The site considered here, on a putative LppU family lipoprotein from Mycolicibacterium, poses a problem of mixed chemistry. Loops rich in aspartate and glutamate lie beside strands bearing tyrosine rings, so a binder must accommodate carboxylates, which are costly to strip of water, next to surfaces that benefit from burial. The binder was a 121-residue nanobody, numbered sequentially along its chain, with binding loops CDR1 to CDR3.

Target sequence: MQAGDCLKMSGTFERPEATRAVCGSDESNYKVLSTVTDSDLCPVDVDTYYSVRSAFSDETQTLCLDIDWIVGGCMNVDPENDSDPYRVDCADSSAPHRQRATEVLRGVSNVDQCASGVGYAYSERQFTVCVEDVS

Starting nanobody: DVQLQESGGGSVQAGGSLTLSCTASGLSSPIHRGGWYRQAPGKERELIATIIRARPPKYKDSVQGRFIITRDNTGDNTKSTVTLQMNRLKPEDTAVYYCNTVDRYTREETWGQGTRVTVSS

Folding the sequences together gives this model.
């Protein structure tokens, strides 16, 4: 997995699973920002991470991950962060926490410029994903 | 504003155990990530354990198998507790330990004031 690749993160808390996915596809929920080793850290503002341990080198590699937002598309995002987000039709009433990405603001780390006043600010990397709740 | 209250530090003999606790209060939104860092004298601060709610904890190799980070799964609104159980302590674990939390939406960090751990041989 390289920076810019996308994946489907699934499975359970104790046994998470990651599989490669086409960015923006229905299966994709995360995009790879970077890959780091144990001596390095993901930026503190990443959405999540996924670590794998090599059997040959005892080296752990960590994928630093952001939600694969597509402007105009919807994700169901758990407000408690107890489960992974998933891509969903904006009108799918079976998904209780649907948010549509409306804009990505560069150089901005707050939601004041979002029309909705709602979004995810990334304070270290200085960008903001504006969303609107459509549930 | 979010405030972190750390406790549980102190002095212990090599081979002993300590439990550090960090309670975040004043939360207006959930915590995204909890973490424990340490800084030994003359060294840079290093991340030793981290936990995101929907992921297994991640540890620095030097503490893997000896330290256990946990997060309170009860209470879900204005308080959260992040705990570090430290077992089989070594003199090399002597450091100031800092709790760190990252906000769910803004990804801003909040830091505790630090708690000193001294491990005697």
């Amino acid at each position: 997995m390289q920076a810019g690749d996308c994946l489907k993160m699934s499975g359970t808390f104790e046994r998470p699973e990651a599989t490669r996915a086409v960015c923006g596809s229905d299966e994709s929920n995360y995009k790879v920002l970077s890959t780091v080793t144990d001596s390095d850290l993901c930026p503190v503002d990443v959405d999540t991470y996924y670590s794998v341990r090599s059997a040959f080198s005892d080296e752990t590699q960590t994928l630093c991950l952001d939600i694969d937002w597509i402007v105009g598309g919807c994700m169901n995002v758990d407000p408690e962060n107890d489960s992974d987000p998933y891509r969903v039709d904006c009108a799918d009433s079976s998904a209780p926490h649907r948010q549509r990405a409306t804009e990505v603001l560069r150089g901005v780390s707050n939601v004041d410029q979002c029309a909705s006043g709602v979004g995810y600010a990334y304070s270290e990397r200085q960008f903001t994903v504006c969303v609107e709740d459509v549930s | 504003d979010v405030q972190l209250q750390e406790s549980g530090g102190g002095s212990v003999q090599a081979g002993g155990s300590l439990t550090l606790s960090c309670t975040a209060s004043g939360l207006s939104s959930p915590i995204h990530r909890g973490g424990w860092y340490r800084q030994a004298p003359g060294k840079e601060r290093e991340l030793i354990a981290t936990i995101i709610r929907a992921r297994p904890p991640k540890y620095k190799d030097s503490v893997q198998g000896r330290f256990i980070i946990t997060r309170d799964n009860t209470g879900d609104n204005t308080k959260s507790t992040v705990t570090l159980q430290m077992n089989r302590l070594k003199p090399e674990d002597t450091a100031v330990y800092y709790c760190n939390t990252v906000d769910r939406y803004t990804r801003e960090e909040t830091w505790g004031q630090g708690t000193r751990v001294t491990v005697s041989s």

All structures and binding effects described here, however plausible, were computed and not measured. Each step made changes to the parent sequence, meaning the best nanobody found up to that point, and was judged against it.

## Step 1: CDR1 and CDR2

P30W/A54Y/R55L ranked far worse than the parent sequence and gave no reliable model of the complex. Binder R55 had formed a salt bridge with target D84 and a hydrogen bond to the backbone of target Y49, neither of which a leucine side chain can make. The aromatic rings replaced small residues that only grazed the target. Lost charge and added bulk were both possible causes.

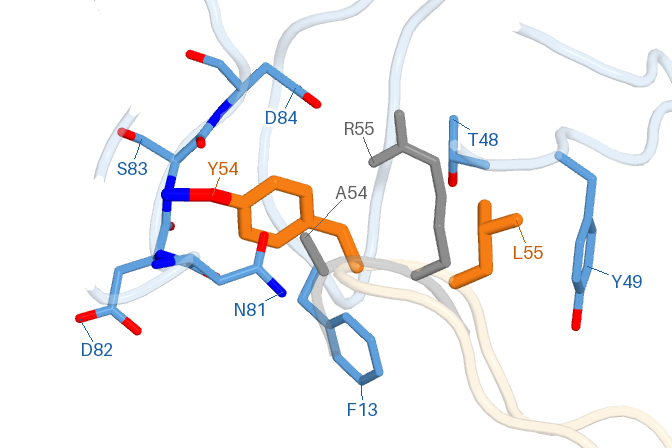
A54Y and R55L near target F13, Y49 and D84, with old side chains gray, new ones orange and target residues blue. The close-ups each come from a single predicted structure, whose polar contacts are dashed; the discussion ignores those that don't recur across predictions.

## Step 2: CDR2 and CDR3

With K58E/Y105R/R107K, predicted affinity increased. Binder E58 still lay against target Y49 but now hydrogen-bonded to target S39 and S51 instead of T62; serine hydroxyls are natural partners for a carboxylate. Binder R105 preserved the tyrosine's packing on target Y120 and its backbone pairing with A121. Binder K107 kept the salt bridge to target D47, though it lost arginine's hydrogen bonds to the D45 and V46 backbone. No single change could be credited, and all three were carried forward.

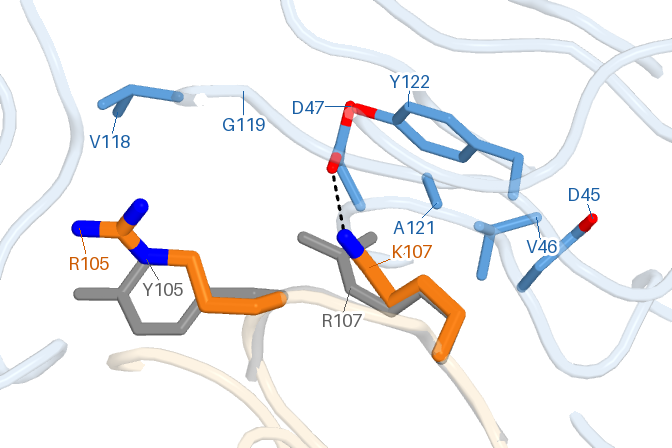
R107K and Y105R beside target D45, D47, A121 and Y122.

## Step 3: CDR3 position 109

E109S left the ranking essentially unchanged and was not kept. The glutamate had rested against target V44, which the shorter serine scarcely reached. That contact apparently contributed little.

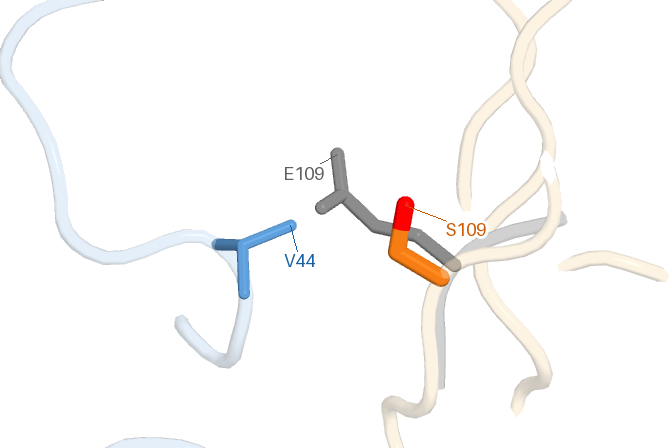
E109S next to target V44.

## Step 4: CDR2 position 55

Predicted affinity decreased with R55V. The arginine had packed against target M9 and paired with D84, whereas valine only brushed target F13, T48 and Y49. Binder R53 took up a salt bridge with target D84, but this evidently did not compensate, suggesting that the reach and charge of arginine mattered at position 55 itself.

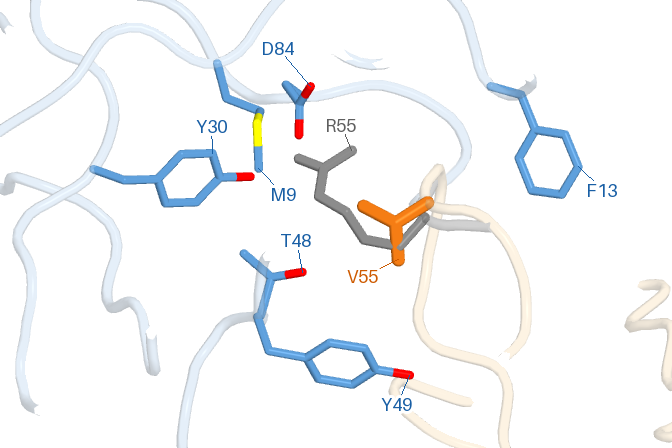
R55V among target M9, F13, Y49 and D84.

## Step 5: Three positions in CDR2

I52K/A54R/P56S ranked far worse, and no dependable pose emerged. In the parent sequence, these residues made close nonpolar contacts: I52 with target T48 and Y49, A54 with target S83, and P56 with target P16. Placing long, charged side chains there, or relaxing the loop by removing a proline, could each have disturbed the fit.

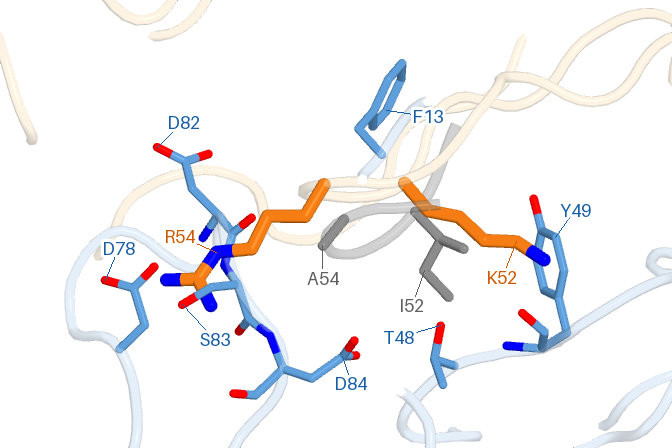
A54R and I52K laid onto the earlier design's pose, near target T48, Y49 and S83.

## Step 6: Positions 30, 50 and 55

A large decrease in predicted affinity followed P30K/T50G/R55Q, which could not be placed on the target with confidence. Binder P30 had lain against target E80, and binder T50 had hydrogen-bonded to target Y49, an interaction for which glycine has no side chain. Glutamine is polar but cannot form arginine's salt bridge with target D84. These effects could not be separated.

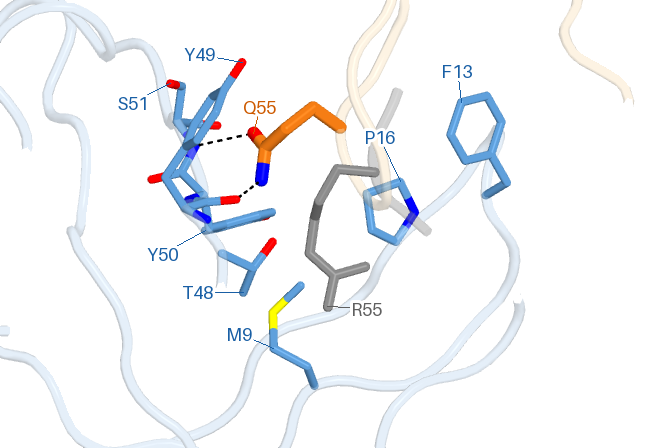
R55Q near target M9, F13 and Y49.

## Step 7: CDR2 position 55

R55D ranked far worse, leaving the binding geometry uncertain. Aspartate is probably too short to reach target M9, and it would put a negative charge where arginine had paired with target D84. Repulsion is a reasonable explanation for why it fared even more poorly than the neutral valine.

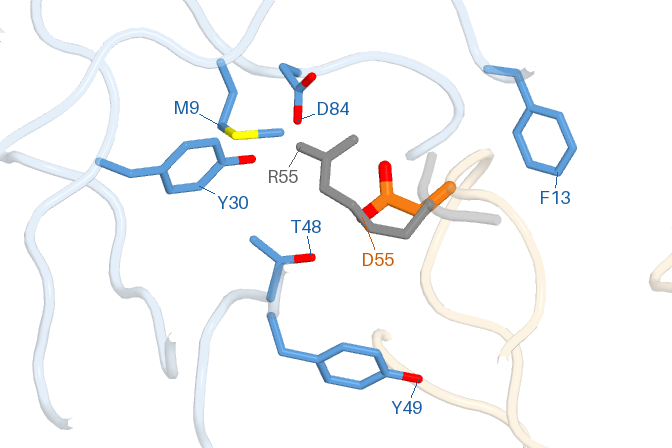
R55D laid onto the earlier design's pose, near target M9, Y49 and D84.

## Step 8: CDR2 position 56

The P56R variant ranked worse. Arginine gained a hydrogen bond to the backbone of target E14 but gave up the ring-to-ring packing on target P16, and binder A54 lost contact with target S83. A compact, rigid proline seemed to serve this loop better than a flexible cation.

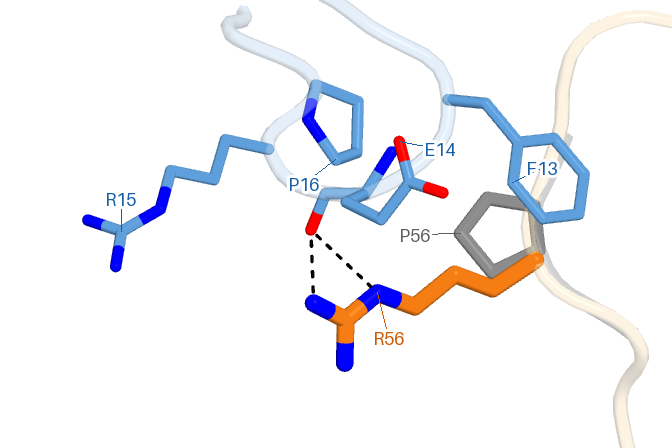
P56R alongside target F13, E14, R15 and P16.

## Step 9: CDR3 position 105

R105W made no appreciable difference to predicted affinity, so arginine stayed. The indole spread across target V118 and G119 as well as Y120, while the backbone hydrogen bond to target A121 persisted. Since the extra coverage brought no benefit, this position may act chiefly through its main chain and the shared contact with target Y120.

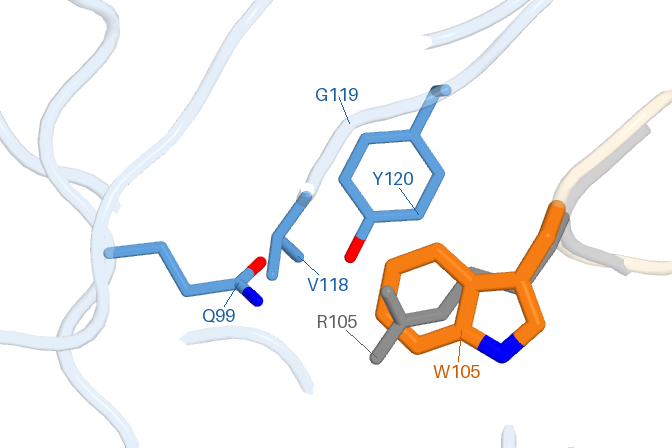
R105W over target V118, G119 and Y120.

## Step 10: Positions 33, 50 and 55

R33Y/T50V/R55I ranked far worse and yielded no trustworthy complex. Binder R33 had been only marginally in contact with target D40. Valine mimics threonine's shape but lacks the hydroxyl for bonding to target Y49, and isoleucine cannot pair with target D84. The result fitted the other losses of binder R55, although the accompanying changes may have added to it.

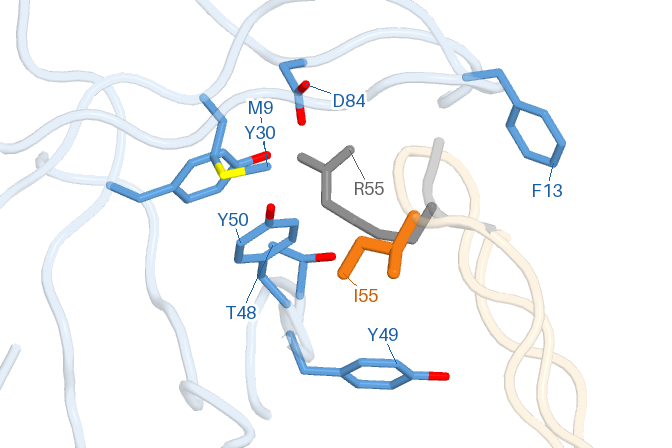
R55I laid onto the earlier design's pose, near target M9, Y49 and D84.

## Step 11: Positions 30, 53 and 58

P30R/R53N/E58Y decreased predicted affinity. Binder R30 added a salt bridge with target E80, and binder N53 stayed against target N81 while moving its hydrogen bond to T48. Binder Y58 turned to target D38, abandoning the glutamate's contacts with target S39, S51 and Y49. That loss was a plausible cause, and the new ion pair was not enough to rescue the combination.

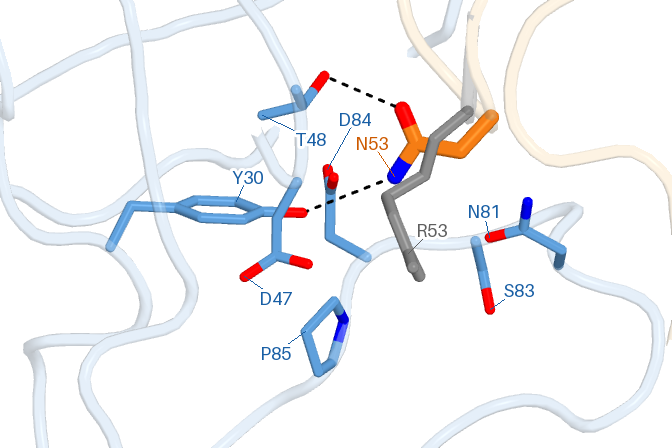
R53N surrounded by target Y30, T48, N81 and D84.

## Step 12: CDR2 position 53

On its own, R53N ranked level with the parent sequence and was not adopted. Asparagine exchanged the arginine's contacts with target N81 for hydrogen bonds to target Y30 and D84. A positive charge thus appeared dispensable here, which pointed to P30R, E58Y or the combination as the source of the preceding decrease.

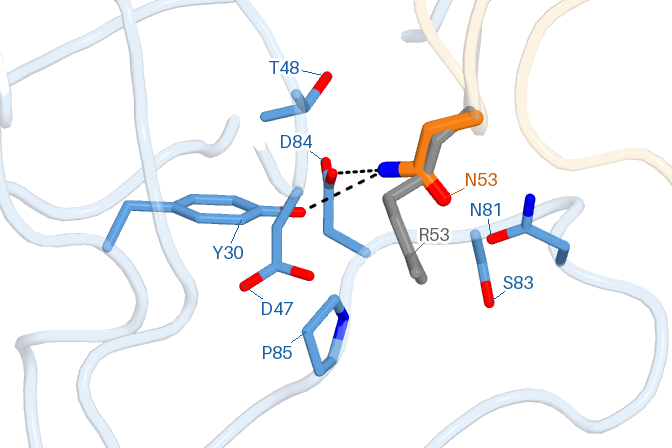
R53N alone, with target Y30, N81 and D84.

## Step 13: CDR3 position 104

Predicted affinity increased with R104F, which joined the parent sequence. Arginine had hydrogen-bonded to the backbone of target D78 and P79 and lain against P79 and N81. Phenylalanine kept the contact with target N81 and settled against V77 and Y120, while binder H32 gained a hydrogen bond to target N81. Covering this nonpolar patch was probably worth more than polar bonds that water could equally supply.

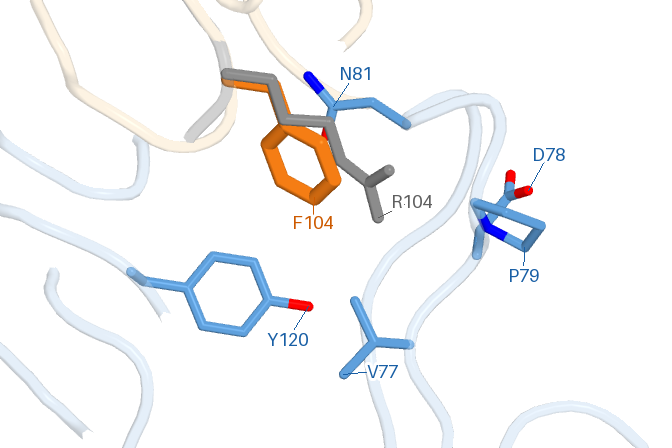
R104F among target V77, P79, N81 and Y120.

## Step 14: CDR1 position 32

H32N ranked better and was also retained. Asparagine reproduced the histidine's hydrogen bonds to target N81 and to the backbone of V46 and D47, without pressing on D47. Binder R53 now formed a salt bridge with that aspartate, and binder K107 packed against it. The smaller amide may have left these neighbours more room.

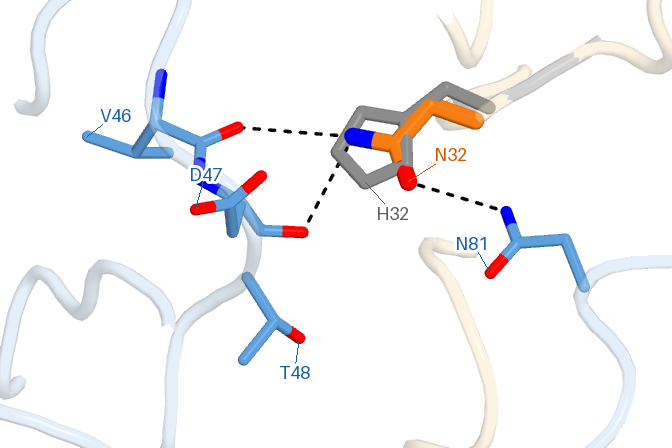
H32N beside target V46, D47 and N81.

## Step 15: Positions 30, 54 and 104

P30L/A54M/F104W ranked below the parent sequence. Leucine touched target E80 much as proline had, and methionine extended beyond target S83 to T12, F13 and D82. Tryptophan kept target N81 and Y120 but left V77 for I67 and D47. A large ring against that carboxylate may have been unfavorable, though its effect was not isolated; broader contact did not in itself help.

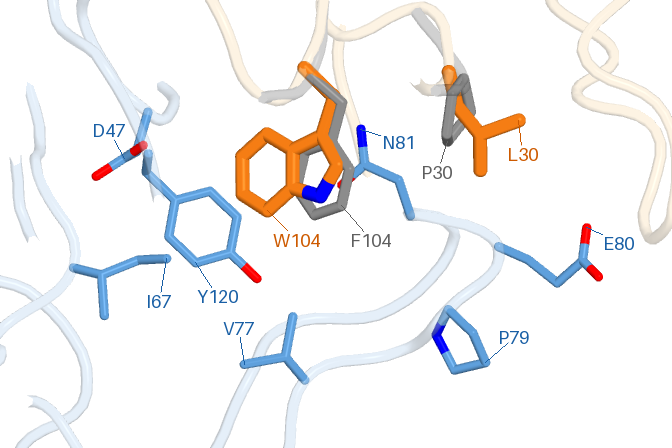
F104W and P30L near target D47, I67, V77, E80 and Y120.

## Step 16: Positions 52, 58 and 105

For I52M/E58K/R105Y, predicted affinity decreased. Binder M52 still packed on target T48 and Y49, and binder Y105 kept the contacts with target Y120 and A121. Binder K58 paired with target D38 but lost S39, S51 and Y49, much as tyrosine had at that position. The parallel implicated the loss of binder E58, without excluding a cost from methionine.

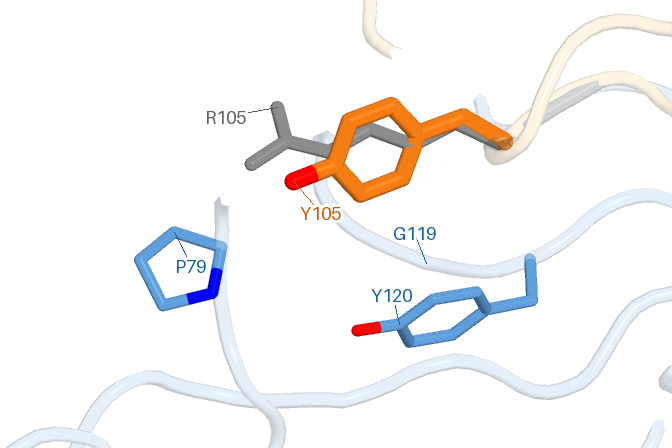
R105Y near target P79, G119 and Y120.

## Step 17: Three positions in CDR3

R105Y/T106S/E109A ranked about the same and was set aside. Tyrosine again preserved the contacts with target Y120 and A121, serine skimmed target A121 to S123 as threonine had, and alanine drew back from target V44. These side chains appeared tolerant of change. The salt bridge from binder R53 to target D47 also disappeared with no net penalty, arguing against a decisive role for it.

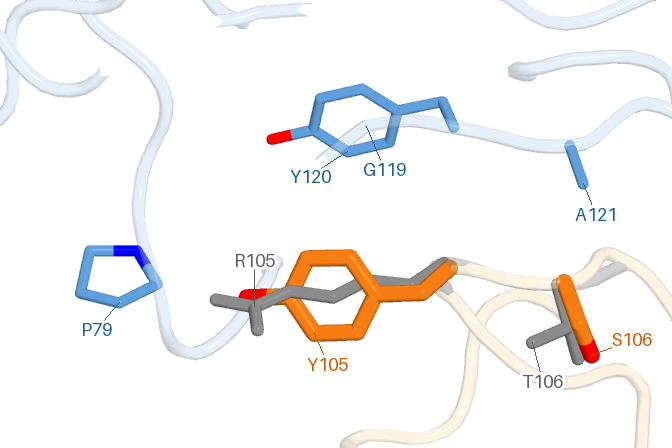
R105Y and T106S beside target G119, Y120 and A121.

## Step 18: CDR3 position 102

V102Y produced a large decrease in predicted affinity. Tyrosine packed against target V44, which valine had hardly reached, while binder E109 lost that contact and framework Y37 lost its hydrogen bond to target D40. These modest shifts did not explain so large an effect; the ring may have crowded the base of CDR3.

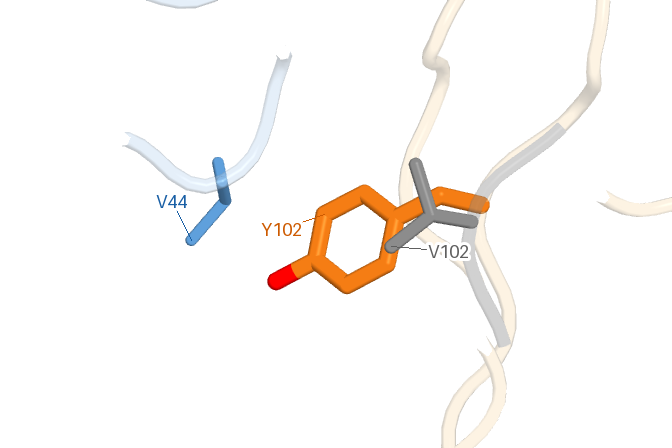
V102Y next to target V44.

## What the site favors

The best design was that of step 14, carrying H32N/K58E/R104F/Y105R/R107K. It ranked far better than the starting nanobody, and its interface was modelled with confidence.

Final nanobody: DVQLQESGGGSVQAGGSLTLSCTASGLSSPINRGGWYRQAPGKERELIATIIRARPPEYKDSVQGRFIITRDNTGDNTKSTVTLQMNRLKPEDTAVYYCNTVDFRTKEETWGQGTRVTVSS

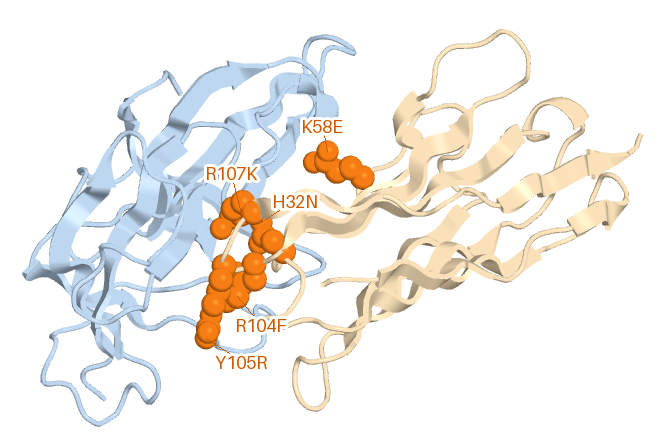
The whole final complex, with the target pale blue, the binder pale orange and side chains that differ from the start as orange spheres.

The predictions favored charge placed selectively. Binder position 55 was best served by arginine, reaching target D84 while packing on M9 and Y49; every variant that replaced it ranked worse. Position 107 paired a cation with target D47 throughout, although its contribution was never isolated. At 58, the evidence from combined changes favored glutamate facing target S39 and S51.

Elsewhere, the predictions favored a close fit: phenylalanine at binder position 104 against target V77 and Y120, a small amide at 32 bonding to target N81 and the V46 and D47 backbone, and proline at 56 against target P16. Binder T50 and I52 met target Y49 and seemed worth preserving, though neither was varied alone. Position 105 maintained backbone pairing with target A121 whether it held arginine, tyrosine or tryptophan, and positions 53, 106 and 109 tolerated the smaller residues tried.

The predictions argued against an acidic or short nonpolar residue at binder position 55, arginine at 56 and a bulky ring at 102. They also gave no support to adding positive charge merely because the target is acidic, or to enlarging side chains merely to touch more of it.